# Side-chain changes in a minibinder against a polymer-forming cytoskeletal protein

The target is a polymer-forming cytoskeletal protein from an Acidobacteriota bacterium, or possibly one domain of it: MKLRLRTADQVLGFLDKGTNVTGELEFTGTLRIDGNFHGSISTGDMLIIGEHALVHADIKVGEIEIHGQIFGRVEAKRRLEISASGRVRGDICTPVLLVNAGAVLDGRIEMAGDASQDITVATPPIAEQQNSRREEN

The starting design, a 64-residue minibinder, is the first lead: SPNYDPKEARVRVPFVNKKGEKVTLIFKLPVKFQNPKGEEVEVTLENVKEGYEILEELLKEQFQ

The predicted pose of the binder on its target:
């Protein structure tokens, strides 16, 4: 078996913990953010939000992995994944959504009009925190 | 390719990662950047010629 490690081409952190950026960012390739960002981010490729990251932004990407905190709207054209440490507050739009156990998503979910859309969520927290007992509860 | 576009108030920060791939960041001005050491720059249309050099240097440290 050939060992296929993620090589030196794996994306290094763009903003280290403690870094702050305000602006409108576009990029190509895969980029990881580990610091604080405010503004907007767009790419046709992949964005990774590290677990120390705090991002207040409108985000439009091809794919996104969220291990940190996002406040704002997130649009992922192909795939949006929220890890166990991920926290998203705001609206998301994506045809493929993966939410791992422990993740928090507080906002609206729009599946981007694709018949093949798939929502995978961790077990709803505590019977959806006992607050999902039908609308009239 | 130009490192900034004054008509659209944008700067491009190209670099080559360790695999030899080109990675291009494009910021619409203004952009504020502060690293963990507290070194900072705000790049605007008025200062972009000097500000870009500082921004590029600080950003390259983030990819080391």
């Amino acid at each position: 078996m050939k060992l296929r490690l993620r090589t030196a081409d794996q994306v290094l952190g763009f903003l280290d913990k403690g870094t702050n950026v305000t602006g409108e960012l576009e990029f190509t390739g895969t980029l990881r953010i580990d610091g604080n960002f405010h503004g907007s981010i767009s790419t046709g490729d992949m964005l990774i939000i590290g677990e120390h990251a705090l991002v207040h932004a409108d985000i439009k990407v091809g794919e996104i992995e969220i291990h940190g905190q996002i406040f704002g709207r997130v649009e992922a054209k192909r795939r949006l994944e929220i890890s166990a440490s991920g926290r998203v507050r705001g609206d998301i739009c994506t045809p493929v959504l993966l939410v791992n156990a422990g993740a928090v998503l507080d906002g609206r979910i729009e599946m981007a009009g694709d018949a093949s859309q798939d929502i995978t969520v961790a077990t709803p927290p505590i019977a959806e925190q006992q607050n999902s007992r039908r609308e009239e509860n | 390719s130009p490192n900034y576009d004054p008509k659209e108030a944008r700067v491009r920060v190209p670099f080559v990662n360790k695999k030899g791939e080109k990675v291009t960041l494009i910021f619409k001005l203004p952009v504020k950047f502060q690293n963990p050491k507290g070194e900072e720059v705000e790049v605007t249309l008025e200062n972009v010629k000097e500000g870009y050099e500082i921004l590029e240097e600080l950003l390259k440290e983030q990819f080391q």

The site centres on target residues 13 to 31, a run of strands and loops. It offers exposed backbone, hydrophobic side chains such as Phe14, Val21, Leu25, Phe27 and Leu31, and polar ones such as Asn20, Glu24 and Glu26. The binder's second and third strands pair with that backbone, while its helix lies against target Phe14. Nothing here is measured: all structures and outcomes come from computational prediction.

Variant 1. If binder phenylalanine 27 changes to leucine, the current lead is predicted to remain the better binder by far. The phenylalanine, on the second strand, rests against target Leu25, whereas the leucine variant cannot be placed reliably on the target. Leucine is still hydrophobic, so the size or flat shape of the ring probably matters.

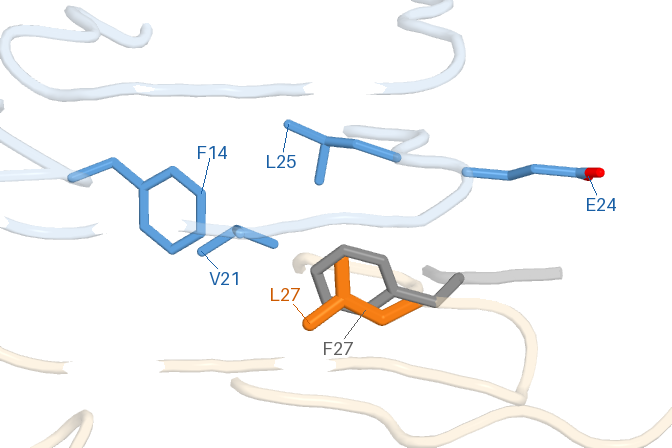
Binder phenylalanine 27 (gray) to leucine (orange), with target Phe14, Val21, Glu24 and Leu25 in blue. In every panel, a dashed line is a polar contact in that particular model; the discussion ignores those that don't recur across predictions.

Variant 2. Changing proline 30 to histidine and glutamine 62 to histidine is expected to lower binding sharply. In the lead, binder Pro30 sits in a loop and grazes target Thr22 and Gly23. Binder Gln62, on the helix, lies against target Phe14 and hydrogen-bonds to the backbone of target Asp16. The variant has no dependable binding position. Losing the proline's rigidity or the glutamine's hydrogen bond could be responsible, but the effects cannot be separated.

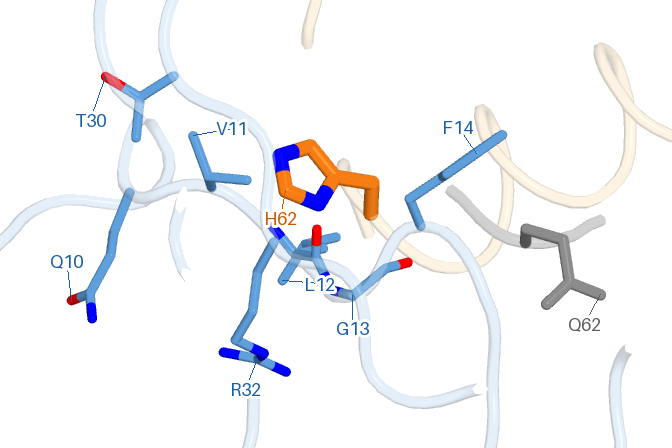
Glutamine 62 to histidine, overlaid on the lead's pose, with target residues including Leu12, Gly13 and Phe14.

Variant 3. Changing glutamate 21 to aspartate and leucine 59 to proline leaves the binder's modelled hold looser than the current lead's. Binder Glu21 has no consistent partner, while Leu59 leans on target Phe14. The variant's placement is too uncertain to describe new contacts. Proline lacks the backbone NH that a helix needs, making a distorted helix plausible, though the aspartate may contribute.

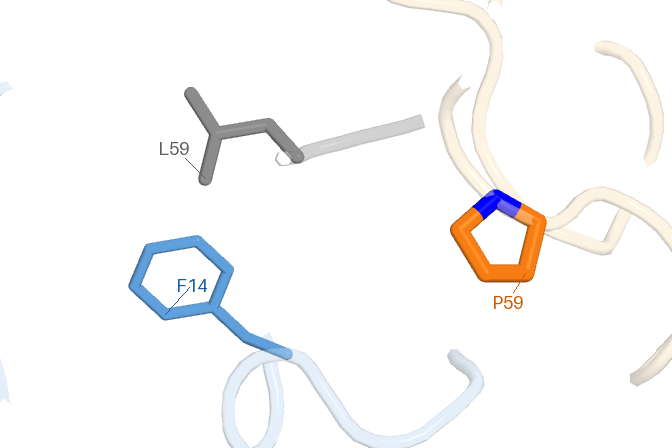
Leucine 59 to proline, overlaid on the lead's pose beside target Phe14.

Variant 4. After leucine 25 changes to tryptophan and leucine 59 to glutamate, the complex shows severely impaired binding in the prediction. Binder Leu25 nestles among target Phe14, Leu25, Phe27 and Leu31, and binder Leu59 meets the same Phe14. No trustworthy arrangement emerges for the variant. Tryptophan may be too bulky for this cluster, and glutamate brings a charge to its hydrophobic edge. Either could do the damage.

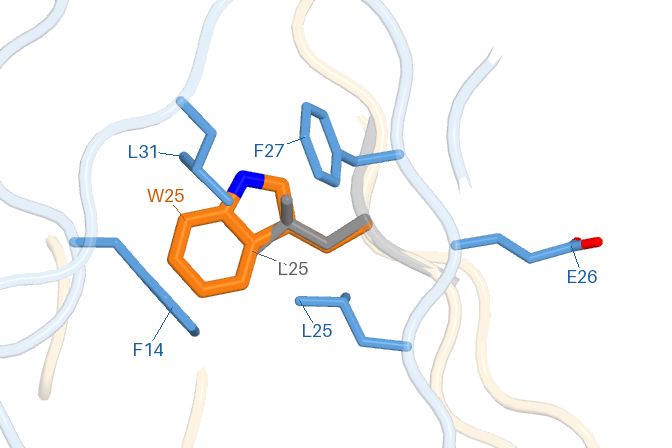
Leucine 25 to tryptophan, overlaid on the lead's pose among target Phe14, Leu25, Phe27 and Leu31.

Variant 5. With lysine 32 changed to histidine, predicted binding is on par with the current lead, and the change is not kept. Both residues make a backbone hydrogen bond with target Thr22. Elsewhere, binder Gln62 gains a hydrogen bond to target Thr19, and binder Phe33 loses touch with target Leu15. Position 32 seems to work through its main chain, which would explain its tolerance of a different side chain.

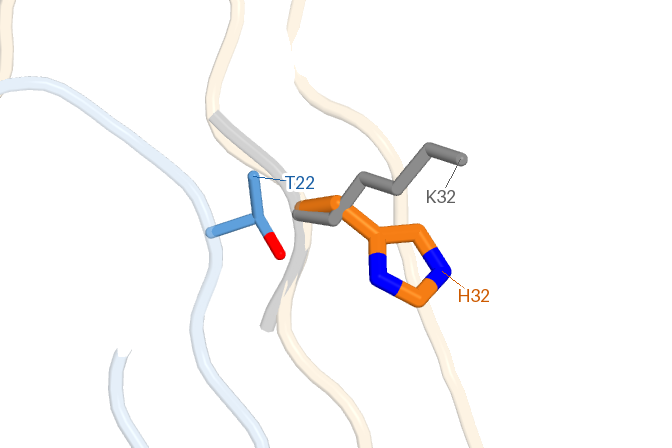
Lysine 32 to histidine, next to target Thr22.

Variant 6. If lysine 19 changes to asparagine and leucine 59 to tryptophan, the current lead is roughly matched in computed binding, so it stays. Binder position 19 trades a faint contact with target Ala8 for one with Val11. Trp59 gives up the leucine's packing on target Phe14 and finds no steady replacement. Binder Phe15, Phe27 and Gln62 gain contacts with target Leu31, Val21 and Thr19 respectively, while binder Phe33 leaves target Leu15. These gains may compensate, or the Leu59 contact may simply be dispensable.

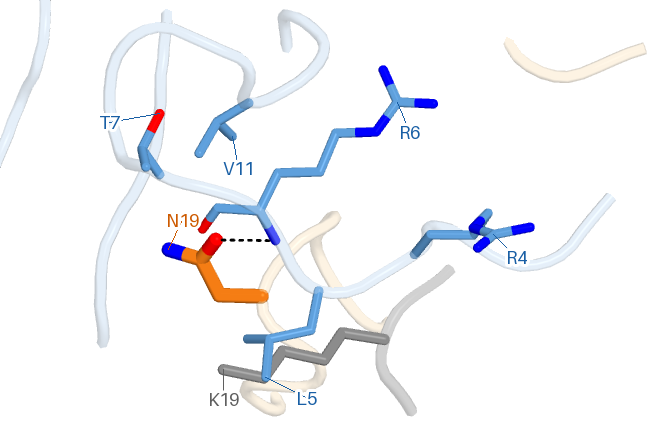
Lysine 19 to asparagine, with the earlier binder overlaid on the new pose, near target Arg4 through Thr7 and Val11.

Variant 7. Changing lysine 18 to alanine is predicted to leave binding intact, and the lead stands. This loop lysine only brushes target Ala8 and Leu12, and alanine makes no lasting contact. Trimming a side chain to a methyl group reveals what the rest of it supplies, which here appears to be little.

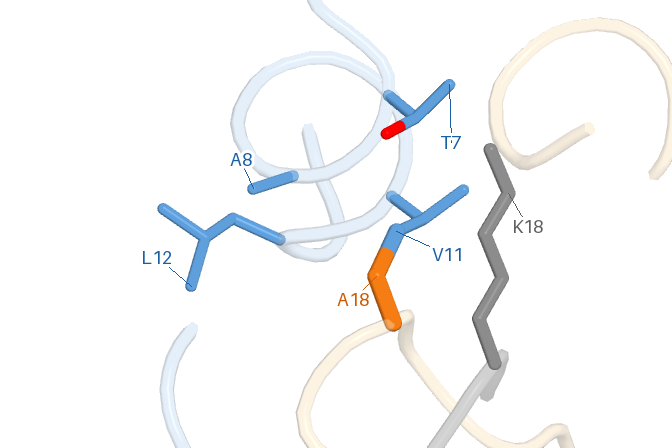
Lysine 18 to alanine, with target Thr7, Ala8, Val11 and Leu12.

Variant 8. Changing phenylalanine 15 to leucine and isoleucine 26 to threonine makes the predicted hold much tighter, and this variant becomes the current lead. Binder position 15 has no steady target contact before or after. Thr26, like the isoleucine, pairs with the backbone of target Glu26 and packs against that residue. Binder Gln62 adds a hydrogen bond to target Thr19, but that also appears without benefit in variants 5 and 6. Threonine keeps the branched shape that suits a strand and may be a better, more polar neighbour for glutamate. Still, the contacts do not explain so large a gain, and neither change can be credited alone.

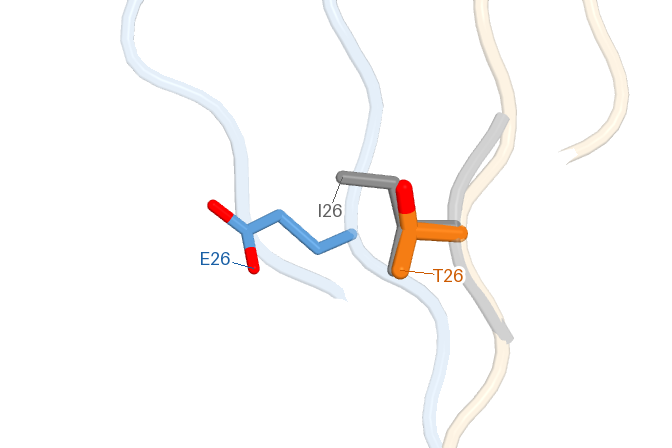
Isoleucine 26 to threonine, beside target Glu26.

Variant 9. After glutamate 57 changes to arginine, the modelled complex shows improved binding, and the change is carried forward. Neither residue at this helix position touches the target consistently, although binder Lys18 now packs against target Val11. Replacing a negative charge with a positive one might suit the acidic residues of the site or alter interactions within the binder. Any such effect would be indirect.

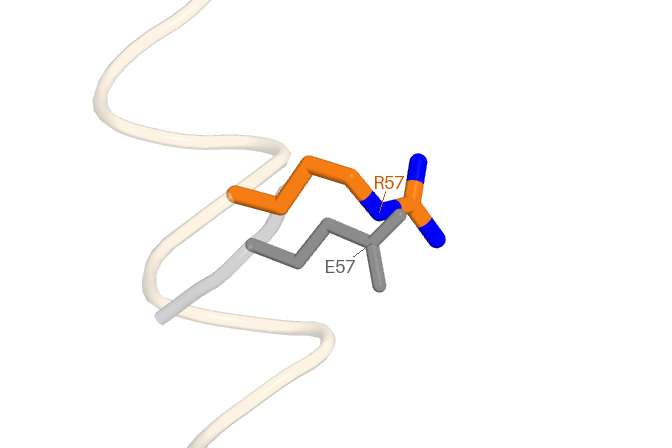
Glutamate 57 to arginine, with no target residue near enough to draw.

Variant 10. With asparagine 35 changed to serine, the design is expected to bind about as well as the current lead, which is retained. Both small polar residues, on the third strand, merely skim target Gly18 and Thr19, so little seems to depend on the choice. The contact between binder Lys18 and target Val11 disappears at no evident cost, which argues against it as the source of the previous gain.

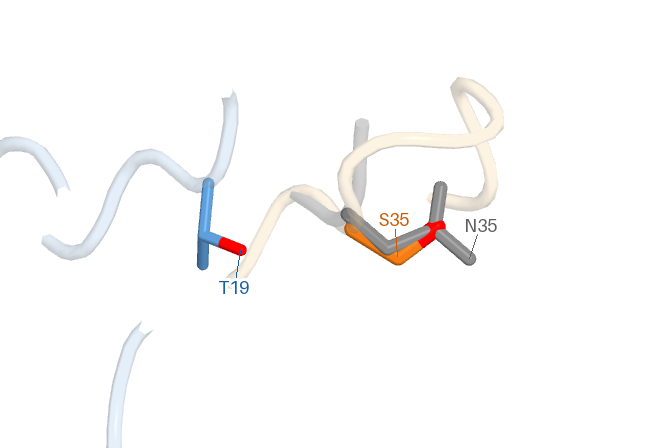
Asparagine 35 to serine, near target Thr19.

Variant 11. If lysine 22 changes to leucine, the current lead is predicted to be much the better binder. The lysine, on the second strand, lightly touches target Thr28 and Gly29, and leucine keeps only the slight contact with Thr28. So small a difference does not account for the result. Lost positive charge or an exposed hydrophobic group might be involved.

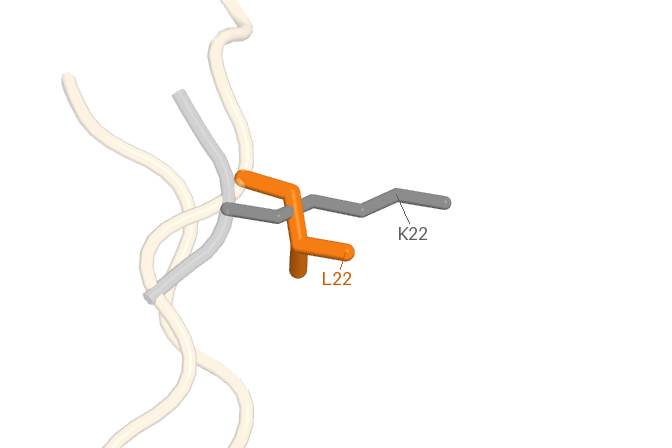
Lysine 22 to leucine, with no target residue within drawing range.

Variant 12. Changing phenylalanine 27 to alanine lowers computed binding greatly. In the current lead the ring lies against target Phe14 and Leu25, whereas alanine scarcely reaches target Glu24 and Leu25. Binder Thr26 also stops packing against target Glu26, and binder Lys18 leaves target Val11. A new contact between binder Val23 and target Phe27 does not make up for this. Together with variant 1, the result suggests that position 27 needs a large, probably aromatic side chain.

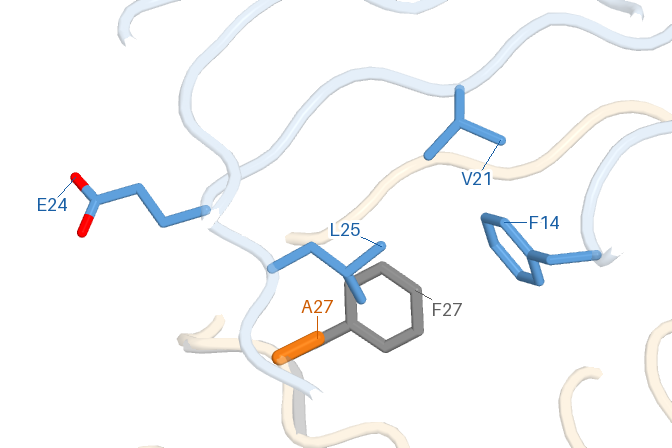
Phenylalanine 27 to alanine, with target Phe14, Val21, Glu24 and Leu25.

Variant 13. Changing valine 31 to leucine leaves the predicted hold about as it was, and the lead keeps valine. This third-strand position shifts from glancing contacts with target Val21 and Thr22 to equally faint ones with Thr22 and Gly23. The extra carbon apparently finds no useful surface to bury.

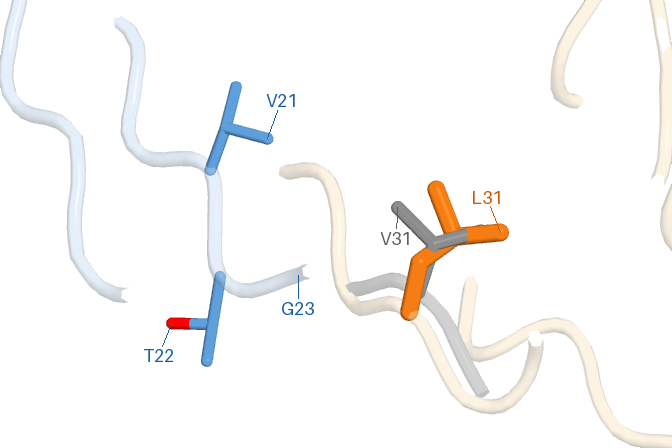
Valine 31 to leucine, alongside target Val21, Thr22 and Gly23.

Variant 14. After lysine 28 changes to tyrosine and glutamine 62 to tyrosine, predicted binding is heavily impaired. Binder Tyr28 preserves the backbone pairing and packing with target Glu24 and adds a hydrogen bond to target Glu26, but the positive charge near these acids is gone. Binder Tyr62 still lies against target Asp16, yet loses the glutamine's hydrogen bond to that backbone and its packing on target Phe14. Binder Lys18 also leaves target Val11. Both variants that replace Gln62 fare badly, which suggests that it matters, although neither isolates it.

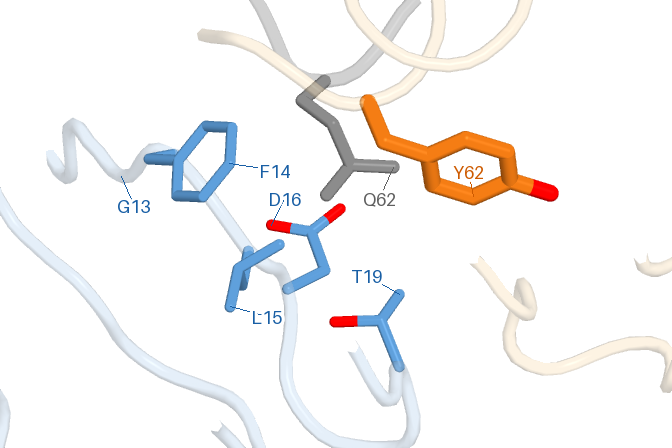
Glutamine 62 to tyrosine, with target Gly13 through Asp16 and Thr19.

Variant 15. With glutamine 34 changed to isoleucine, the design is predicted to be a far poorer binder than the current lead. Gln34 pairs with the backbone of target Asn20 and makes a further hydrogen bond to that residue. Isoleucine keeps the pairing but can only pack against the asparagine. Binder Phe63 and Lys18 also lose contact with target Phe14 and Val11 respectively. The likely reading is that Asn20 prefers a partner able to hydrogen-bond with its amide.

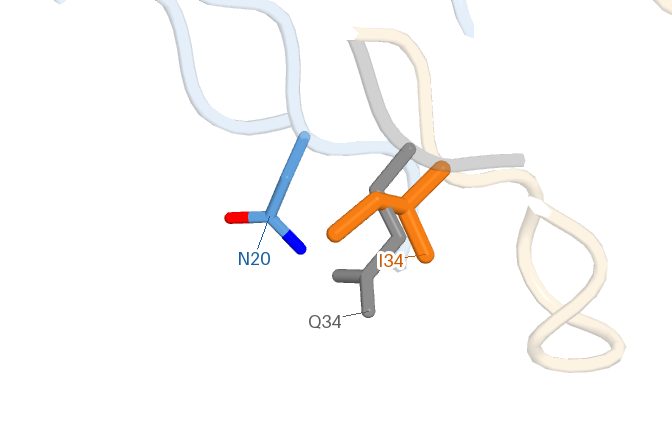
Glutamine 34 to isoleucine, beside target Asn20.

Variant 16. If valine 23 changes to methionine, the current lead is outperformed in modelled binding, and the variant replaces it. Valine, on the second strand, touches target Leu31, while methionine reaches both Leu31 and Leu12. Binder Glu21 also settles against target Leu12. In exchange, binder Thr24 loses its backbone hydrogen bond with target Thr28, and binder Leu25 and Lys18 leave target Phe14 and Val11 respectively. The longer, flexible side chain may cover enough hydrophobic surface to outweigh these losses.

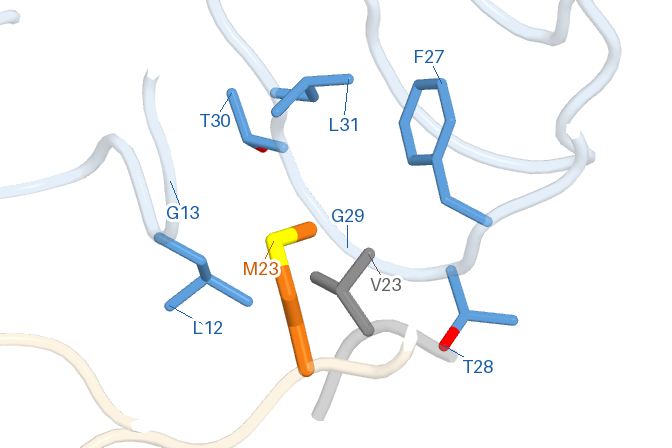
Valine 23 to methionine, with target residues including Leu12, Phe27 and Leu31.

The best design overall is variant 16: SPNYDPKEARVRVPLVNKKGEKMTLTFKLPVKFQNPKGEEVEVTLENVKEGYEILERLLKEQFQ

It carries phenylalanine 15 to leucine, valine 23 to methionine, isoleucine 26 to threonine and glutamate 57 to arginine. It is predicted to bind far better than the starting design, and its interface is modelled with confidence.

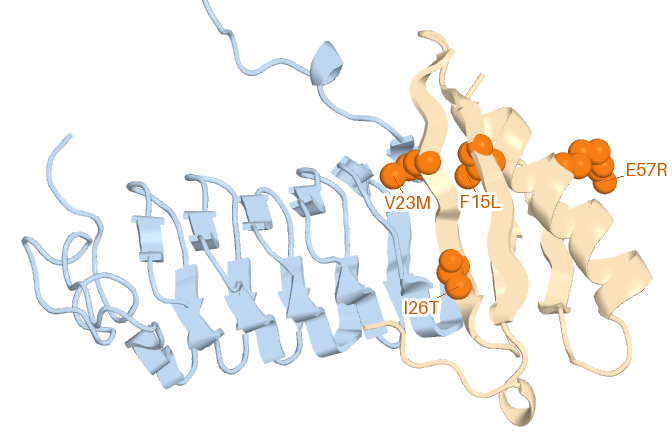
The final complex, with the target in pale blue, the binder in pale orange and side chains that differ from the start as orange spheres.

Against this target, the predictions favor a binder that extends the sheet, with the backbones of binder positions 26, 28, 32 and 34 paired to target Glu26, Glu24, Thr22 and Asn20. Hydrophobic side chains cover the adjoining surface: a long, flexible one at 23 for target Leu12 and Leu31, and an aromatic ring at 27 for target Leu25. The best design also keeps binder Leu25 against target Leu25, Phe27 and Leu31, and binder Phe33 against target Thr19 and Val21.

Polar parts of the site appear to want polar partners, most clearly glutamine at 34 for target Asn20. Binder Thr26 and Lys28 beside the target's glutamates, and binder Gln62 at the backbone of target Asp16, are favored too, though only on the evidence of paired changes. Binder Arg10 retains a salt bridge to target Glu26. Away from close contact, the predictions prefer lysine to leucine at 22 and arginine to glutamate at 57.

They disfavor shrinking the side chain at 27 or making 34 hydrophobic and, less certainly, crowding position 25, replacing Pro30 or putting proline in the helix. The changes tried at binder positions 18, 31, 32 and 35 make little predicted difference.